# Nanobody design against an Achromobacter DUF1566 protein

A tryptophan on a β-strand, with a phenylalanine nearby and acidic side chains around it, marked the site on this target, a DUF1566 domain-containing protein from Achromobacter. The binder was a 125-residue nanobody. All structures and binding outcomes here were a model's predictions, and none was measured.

Target sequence, possibly a single domain of the protein: GGKEFDLIDVEFKDLSSAVTERGEVNGHADWRAPDQEDMMLAYINVPHLFDKDDWYWTNKPYGSCYAWAVDFEGGLVDTWTRRGEFRVRPVRSIIA

Starting nanobody: DVQLVESGGGLVQPGGSLRLSCAASGRISGSYITGWFRQAPGKAREFVVAILRRGNTKDAVSLEGRFTISRDNAKNTVYLQINSLRPEDTAVYYCASAERRGPYSIDSPDNYDYWGQGTLVTVSS

Predicted complex (target, then binder):
């Protein structure tokens, strides 16, 4: 088995908002901002839910001013200034 | 086709500031990314900063936040603000853009389709 994901609606948020703990949505309260592994696994398993024209935030800061984001058209993982808004796709892990 | 023309380079003293301009003579709207690179004599072209069509920015961490990109869509112009200038910032500064996302990291010159002629910034020692 691999890790399975459940997803909720995409949002546009800055990094601080992207990492904020989520409350209950769709009967679950364990939603979180994804890390790079989460994003790649979700993209591999449910690629139709991702817009290849956009970058997606991860929950990983890089220093005080930057954070990691993922781009699926080019397969890039890179750092961006955290004040800008990218898409956020909250995830939860379920039993593999 | 996009043509890019840099301006604003010159001689400055250490600790000073300078704003470079990159005027597009074609349609800059719709470009996926626009950025600034620099090249000191005898060195490879180095990424400085970039701005996506949507406004997100990335700068080279090694430059310690001293370089800021901005865009004025009404003037079809992108700017580079350079603060706290140091002698090692002496270089030819190039504006570059790409209409579409390329296959490399955005700090790679190989992703950029259009390049300006460059403008020289000299910081006195």
């Amino acid at each position: 088995g691999g890790k399975e994901f459940d997803l909720i609606d995409v949002e546009f948020k800055d990094l601080s908002s992207a990492v904020t703990e989520r409350g209950e949505v769709n009967g679950h309260a364990d939603w979180r901002a994804p890390d790079q592994e989460d994003m790649m696994l979700a993209y591999i398993n449910v690629p139709h839910l991702f817009d290849k024209d956009d970058w997606y935030w991860t929950n990983k800061p890089y220093g005080s001013c930057y954070a990691w984001a993922v781009d699926f058209e080019g397969g890039l993982v890179d750092t961006w200034t955290r004040r800008g808004e990218f898409r956020v796709r909250p995830v939860r892990s379920i039993i593999a | 086709d996009v043509q890019l023309v840099e301006s604003g380079g010159g001689l400055v003293q250490p600790g000073g500031s300078l704003r470079l301009s990159c005027a597009a003579s074609g349609r800059i709207s719709g470009s996926y990314i626009t950025g600034w690179f620099r090249q000191a004599p005898g060195k490879a072209r180095e990424f400085v900063v970039a701005i996506l069509r949507r406004g997100n920015t990335k700068d080279a961490v090694s430059l310690e936040g001293r370089f800021t990109i901005s865009r004025d869509n009404a003037k079809n112009t992108v700017y580079l603000q350079i603060n706290s200038l140091r002698p090692e910032d002496t270089a030819v500064y190039y504006c570059a853009s790409a209409e579409r996302r390329g296959p490399y990291s955005i700090d790679s010159p190989d992703n950029y389709d259009y390049w300006g002629q460059g403008t020289l910034v000299t910081v006195s020692s």

Numbering runs sequentially along each chain rather than following an antibody scheme. Every swap was made in the binder, and each trial was built on and compared with the incumbent, the best design up to that point.

## The aromatic patch and its borders

Trial 1, p.Leu52Val/p.Asn56Asp/p.Ser105Lys/p.Ile106Thr, was predicted to bind worse. Binder Leu52 and Asn56 in CDR2 had rested on the target's Trp80 and Phe86, while in CDR3 Ile106 had touched the same tryptophan and Ser105 had hydrogen-bonded to target Asp78. The variant had no reliable pose. Smaller or more polar side chains may have covered the rings poorly, though no swap was tested separately.

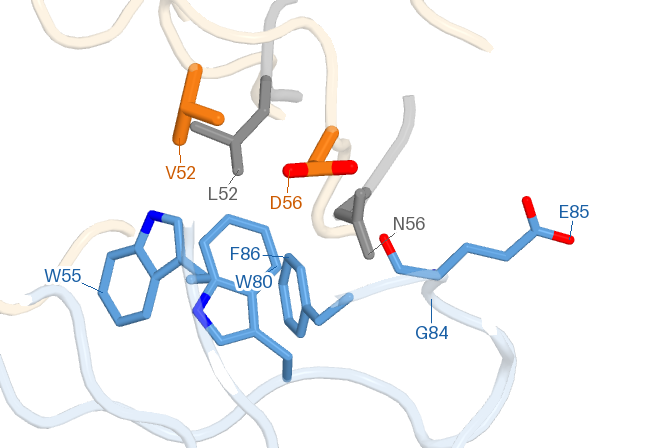
Swaps p.Asn56Asp and p.Leu52Val near target Trp80, Glu85 and Phe86, with old side chains gray, new ones orange and target residues blue. The close-ups each come from a single predicted structure, whose polar contacts are dashed; only those that persist from model to model count as bonds in the text.

In trial 2, p.Tyr32Arg/p.Thr57Pro/p.Arg101Ser/p.Tyr104Lys came out behind in the prediction. Binder Tyr32 in CDR1 had hydrogen-bonded to target Trp55, Thr57 had paired backbones with target Thr81, and Arg101 had formed a salt bridge with target Asp71. Binder Tyr104 had only grazed the target. Proline lacks a backbone NH and serine lacks a charge, so either could have contributed to the model's failure to place the variant.

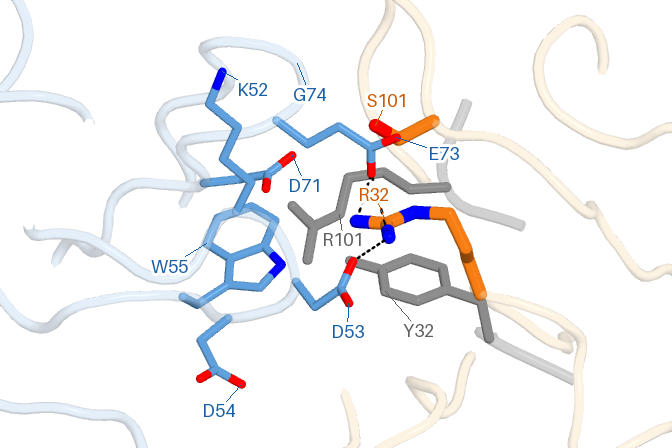
Swaps p.Arg101Ser and p.Tyr32Arg near target Trp55, Asp71 and Glu73.

Trial 3 tested p.Asp59Glu alone, which was disfavored by the calculation. Binder Asp59 in CDR2 had leaned on and hydrogen-bonded to target Tyr66. Glutamate kept the charge and added just one methylene, yet the pose became uncertain, leaving no contacts to explain the result.

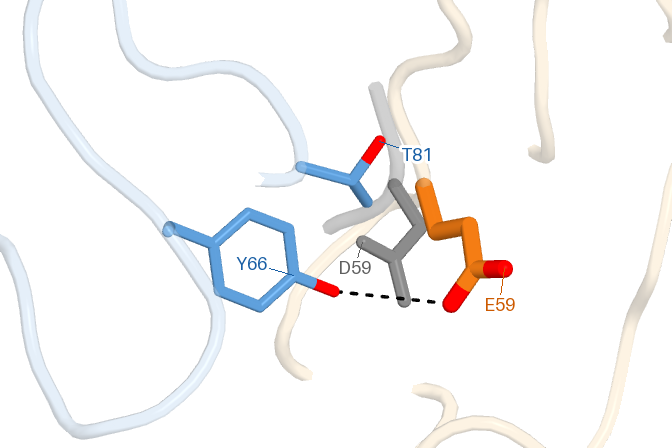
Swap p.Asp59Glu beside target Tyr66 and Thr81.

## CDR3 and the acidic loops

With p.Thr57Arg/p.Arg101Lys/p.Ser105Phe/p.Ile106Val in trial 4, the modelled interaction got stronger. Binder Arg101 had made a salt bridge only to target Asp71, whereas Lys101 bridged both Asp71 and Glu73, hydrogen-bonded to the backbone of target Lys52 and lay against target Asp53. Its compact ammonium group plausibly fitted among these oxygens better than a broad guanidinium.

Binder Phe105 traded serine's hydrogen bond for packing against target Leu76 and Asp78, and Val106 stayed on target Trp80. Binder Arg57 gave up threonine's side-chain bond to target Thr81 but kept the backbone pairing. The swaps shared the credit, and all four entered the incumbent.

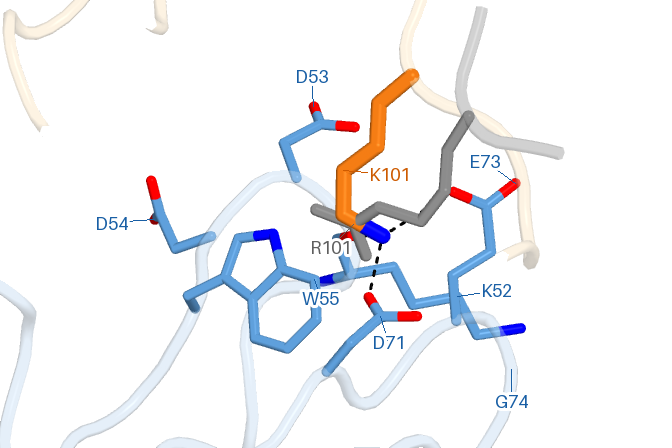
Swap p.Arg101Lys among target Lys52, Asp53, Asp71 and Glu73.

Trial 5, p.Asn56Asp/p.Gly102Ala/p.Tyr104Asp, was expected to be a much weaker binder. Binder Asn56 had hydrogen-bonded to the backbone of target Glu85, while Gly102 and Tyr104 had made only glancing contact. No dependable pose emerged. Adding carboxylates opposite an acidic surface was a likely liability, and aspartate also lacks asparagine's donor group.

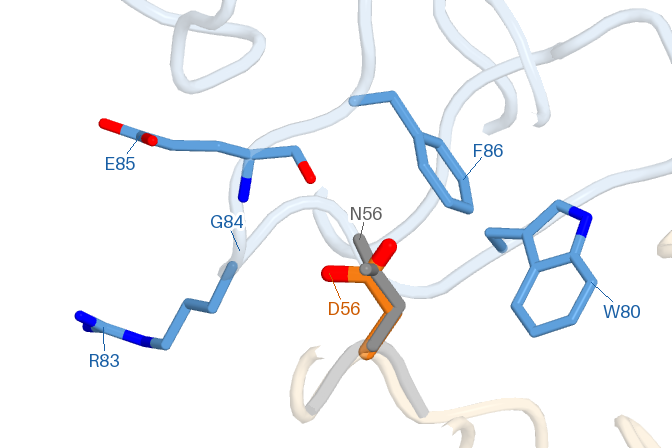
Swap p.Asn56Asp, overlaid on the earlier pose, near target Trp80, Glu85 and Phe86.

For trial 6, p.Tyr32Arg/p.Asn56Asp/p.Lys58Thr/p.Lys101Glu fell far behind in the prediction. Binder Lys58 in CDR2 had formed a salt bridge with target Asp78, hydrogen-bonded to Thr79 and lain along Trp80. Threonine offered neither that reach nor that charge, and binder Glu101 would have faced the target's acids. The loss of both lysines may explain why the model could not dock it convincingly.

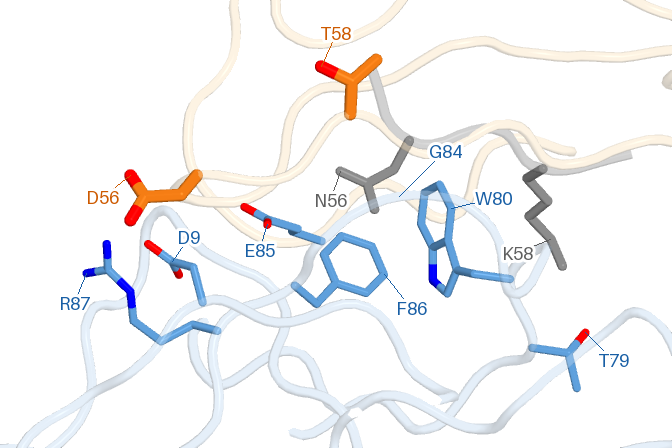
Swaps p.Lys58Thr and p.Asn56Asp, overlaid on the earlier pose, near target Thr79, Trp80 and Phe86.

The swaps of trial 7, p.Asn56Ile/p.Asp59Met/p.Lys101Arg/p.Val106Tyr, were strongly disfavored by the calculation. Isoleucine and methionine could not reproduce the binder's side-chain hydrogen bonds to target Glu85 and Tyr66. Arginine replaced the well-connected lysine, and tyrosine put a large ring where valine had met target Trp80. Without a trustworthy pose, these remained only possible causes.

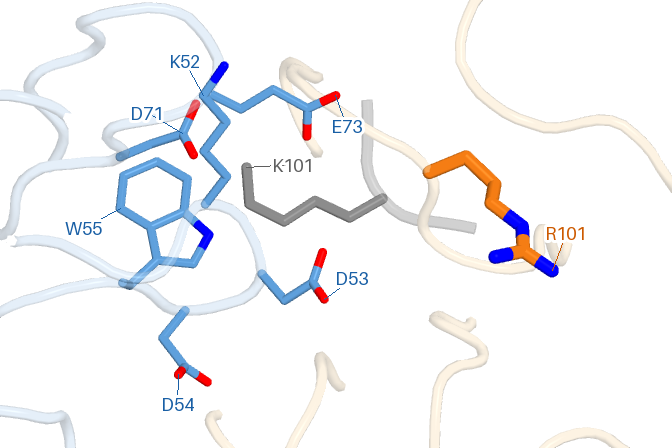
Swap p.Lys101Arg, overlaid on the earlier pose, near target Asp53, Asp71 and Glu73.

Trial 8, p.Pro103Gly, left predicted binding about the same. Binder Pro103 had rested against target Glu73, while glycine merely brushed that residue and its neighbors. The proline's contact apparently contributed little, but the incumbent retained it.

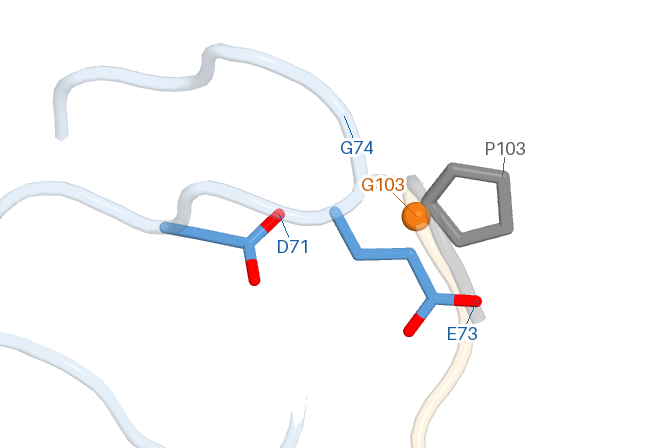
Swap p.Pro103Gly beside target Asp71, Glu73 and Gly74.

In trial 9, p.Lys101Tyr/p.Gly102Arg/p.Phe105Asn was predicted to bind much worse. The binder lost the charge that had bridged target Asp71 and Glu73, along with the ring that had covered target Leu76, and its placement became unclear. An arginine one position along apparently could not make up for these changes.

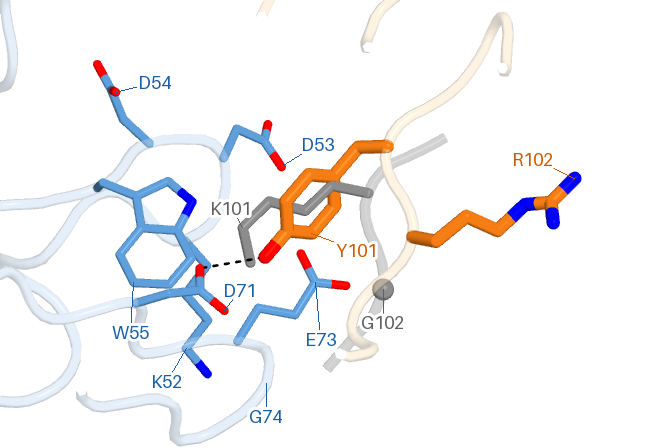
Swaps p.Lys101Tyr and p.Gly102Arg near target Asp53, Asp71 and Glu73.

## Tyr66, Trp55 and the rim

Trial 10 introduced p.Asp59Leu, and the modelled interaction got much weaker. Leucine resembles aspartate in shape but could not hydrogen-bond to target Tyr66, and no firm pose was found. Since glutamate had also fallen behind here, polarity alone did not seem to account for this position's sensitivity.

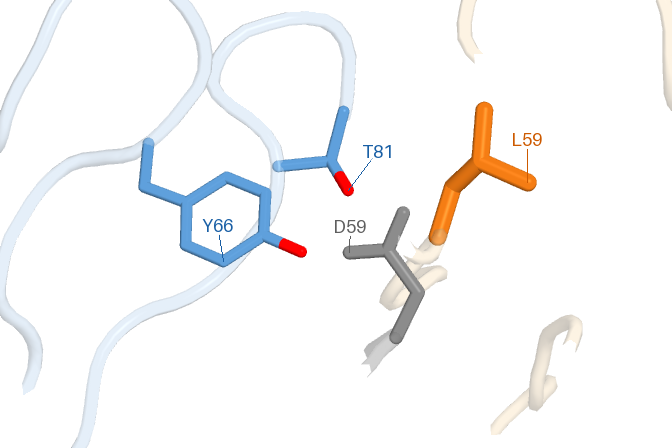
Swap p.Asp59Leu beside target Tyr66 and Thr81.

With p.Tyr32Asp, trial 11 came out level in the prediction and was not carried forward. The hydrogen bond to target Trp55 disappeared and the pose shifted. Binder Leu52 now met that tryptophan and Lys58 packed against target Tyr66 and Thr79, while binder Asn56 left target Trp80 and Asp59 left target Tyr66. The new contacts seemingly offset the lost ones, so even the bond to Tyr66 was dispensable in this arrangement.

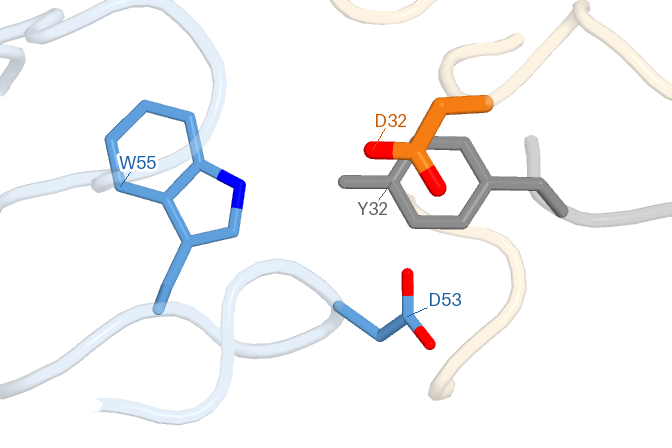
Swap p.Tyr32Asp near target Asp53 and Trp55.

Trial 12 combined p.Asn56Asp/p.Lys58Asn/p.Pro103Leu/p.Phe105Trp and was expected to be a far weaker binder. It removed the charge paired with target Asp78, again put an acid near target Glu85, and enlarged the side chains facing target Glu73 and Leu76. The model settled on no clear binding mode, so charge and crowding could not be told apart.

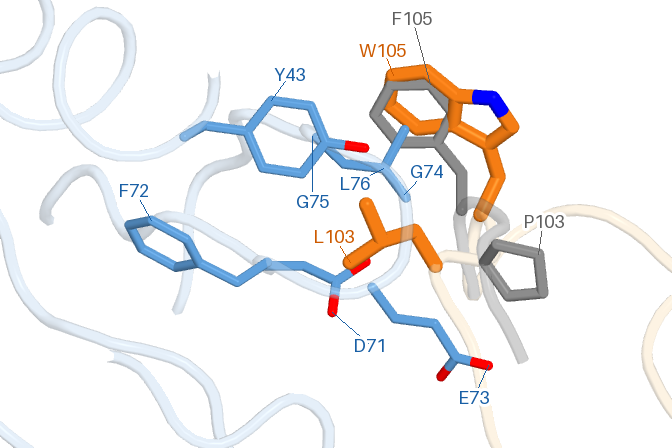
Swaps p.Phe105Trp and p.Pro103Leu, overlaid on the earlier pose, near target Glu73, Gly74 and Leu76.

In trial 13, p.Asp59Val/p.Gly102Leu/p.Tyr104Thr was disfavored by the calculation. Binder Gly102 and Tyr104 had scarcely met the target, whereas Asp59 had bonded to target Tyr66. Valine was therefore a natural suspect, although the pose was unresolved and replacing glycine could also have strained CDR3.

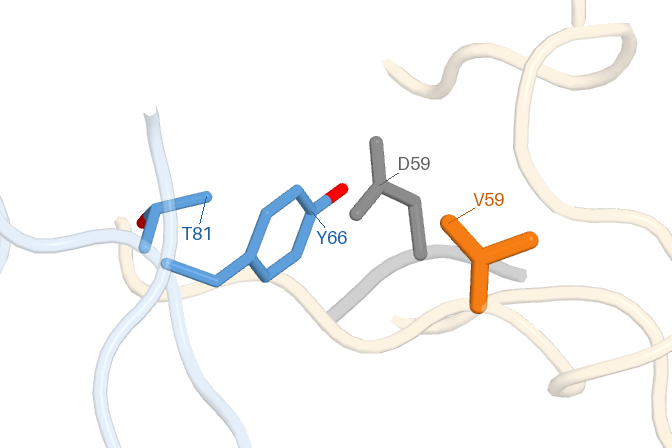
Swap p.Asp59Val beside target Tyr66 and Thr81.

Trial 14, p.Gly102Arg by itself, came out ahead in the prediction and became the incumbent. Glycine had skimmed target Asp71 and Glu73, and arginine only skimmed Glu73, without a salt bridge. Elsewhere, binder Lys58 gained packing against target Asp78. These contacts hardly explained the gain, but longer-range attraction to the acidic surface might have, with binder Lys101 and Phe105 present this time.

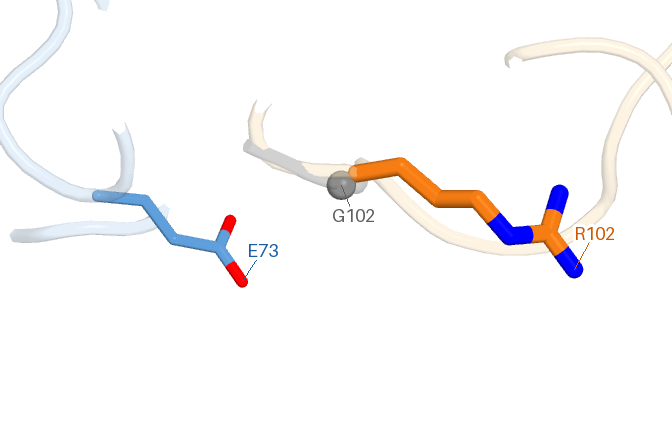
Swap p.Gly102Arg near target Glu73.

## The Thr81 strand and its flanking contacts

In trial 15, p.Arg57Ser/p.Lys101His/p.Pro103Trp was predicted to bind far worse. Serine could in principle have kept the backbone pairing with target Thr81. Histidine, however, is shorter than lysine and mostly neutral, a poor match for target Asp71 and Glu73, and tryptophan added bulk beside them. No credible pose was available to test that reading.

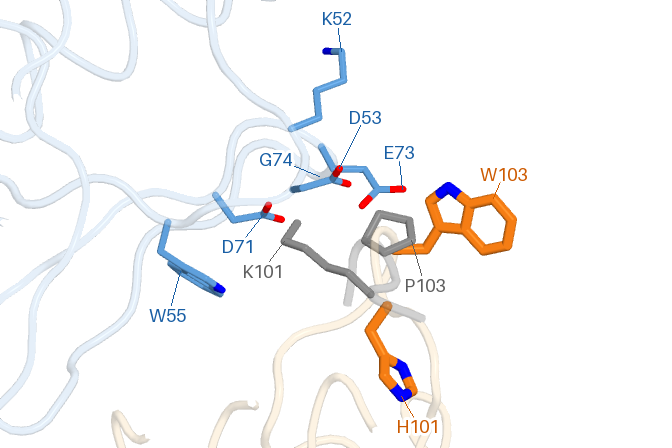
Swaps p.Lys101His and p.Pro103Trp, overlaid on the earlier pose, near target Asp71, Glu73 and Gly74.

For p.Arg57Thr/p.Lys101Arg/p.Phe105Thr in trial 16, the modelled interaction got much weaker. Binder Thr57 regained its side-chain bond to target Thr81, but Arg101 lost the salt bridge to target Glu73 and the backbone bond to target Lys52. Binder Thr105 made only faint contact with target Leu76 and Asp78, and Pro103 came off target Glu73. In CDR2, Arg54 exchanged a salt bridge with target Asp9 for packing on target Phe12. This near reversal of trial 4 supported the value of the lysine and phenylalanine without isolating either.

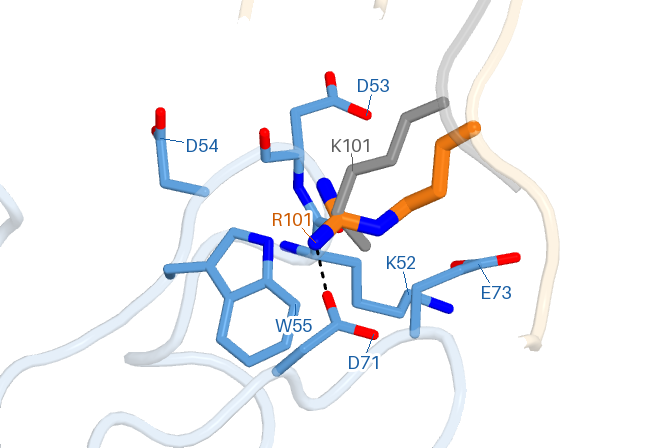
Swap p.Lys101Arg among target Lys52, Asp53, Asp71 and Glu73.

Trial 17, p.Tyr32His/p.Leu52Phe/p.Asn56Pro, was heavily disfavored by the calculation. It altered the binder's contact with target Trp55 and both CDR2 residues lying on target Trp80 and Phe86, and the model could not position it with confidence. Phenylalanine may have crowded the patch, while proline could have bent the loop and offered no donor to the backbone of target Glu85.

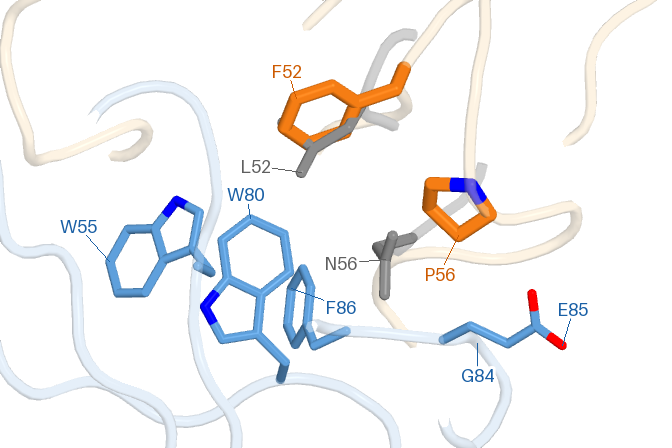
Swaps p.Asn56Pro and p.Leu52Phe, overlaid on the earlier pose, near target Trp80, Glu85 and Phe86.

Trial 18 made p.Leu52Ile/p.Asn56Gln/p.Lys58Arg, which came out far behind in the prediction. Binder Ile52 still covered target Trp80 and Phe86, and Gln56 kept asparagine's contacts while also reaching target Gly84 and Glu85. Binder Arg58 preserved the salt bridge to target Asp78 but lost packing there and the bond to the side chain of target Thr79. Binder Arg54 again left target Asp9 for Phe12. Such modest changes only partly explained so large a drop.

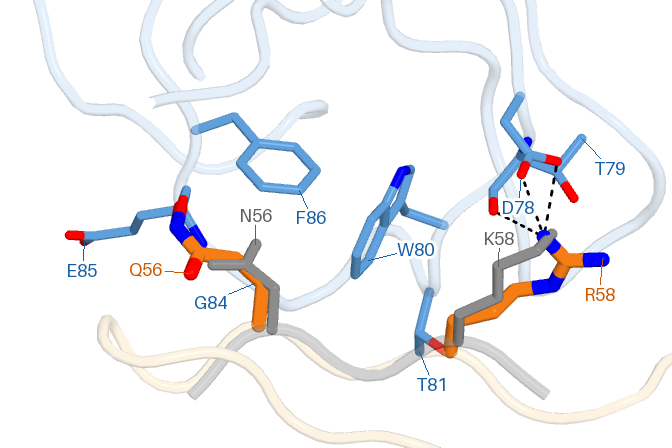
Swaps p.Asn56Gln and p.Lys58Arg near target Asp78, Thr79, Trp80 and Phe86.

In trial 19, p.Leu52Ile/p.Asp59Glu/p.Ser108Asn was favored by the calculation and became the incumbent. Binder Ile52 matched leucine's contacts on the aromatic patch, which suggested that the longer residues at 56 and 58 had been the trouble in trial 18. Binder Glu59 kept the contacts with target Tyr66 and added packing on target Thr81, although it had been disfavored alone in the starting design. Neither residue at binder position 108 touched the target consistently. The gain could not be assigned to any one swap.

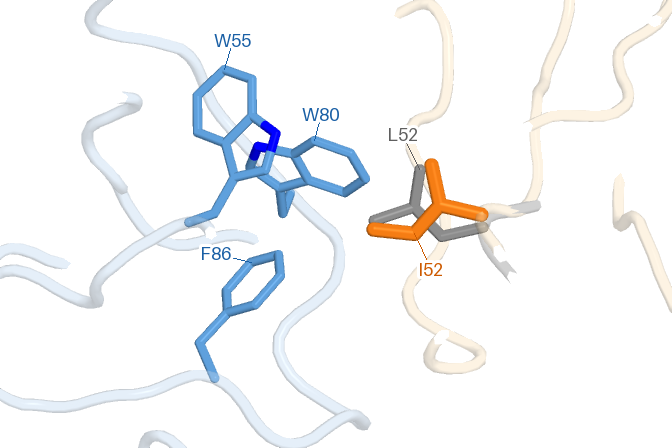
Swap p.Leu52Ile near target Trp55, Trp80 and Phe86.

## The complex as a whole

The best design came from trial 19 and carried the swaps of trials 4, 14 and 19. It was predicted to bind far better than the start, with moderate confidence in the modelled interface.

Final nanobody: DVQLVESGGGLVQPGGSLRLSCAASGRISGSYITGWFRQAPGKAREFVVAIIRRGNRKEAVSLEGRFTISRDNAKNTVYLQINSLRPEDTAVYYCASAERKRPYFVDNPDNYDYWGQGTLVTVSS

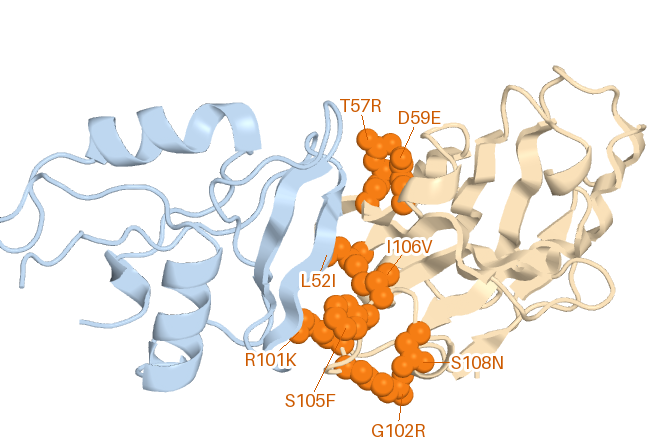
The final complex, with the target pale blue, the binder pale orange and side chains that differ from the start as orange spheres.

## What the target wanted from a binder

The predictions favored covering target Trp80 and Phe86 with a medium aliphatic residue at binder position 52 and asparagine at 56, with a small aliphatic residue at 106 also on the tryptophan. Position 57 paired with target Thr81 through its backbone, and phenylalanine at 105 suited target Leu76.

They also favored positive charge facing the target's acids: binder Lys101 at Asp71 and Glu73, Lys58 at Asp78, Arg54 at Asp9 and Asp54, and Arg102 nearby. Binder position 59, opposite target Tyr66, did best with a carboxylate, whose preferred length seemed to depend on the rest of the design. Positions 32 and 103 each tolerated a smaller residue.

The changes to avoid, by these predictions, were hydrophobic residues at binder position 59, proline at 56 or 57, aspartate at 56, and replacement of the lysines at 58 and 101, even by arginine. Apart from leucine at 59, those cautions rested on combined swaps.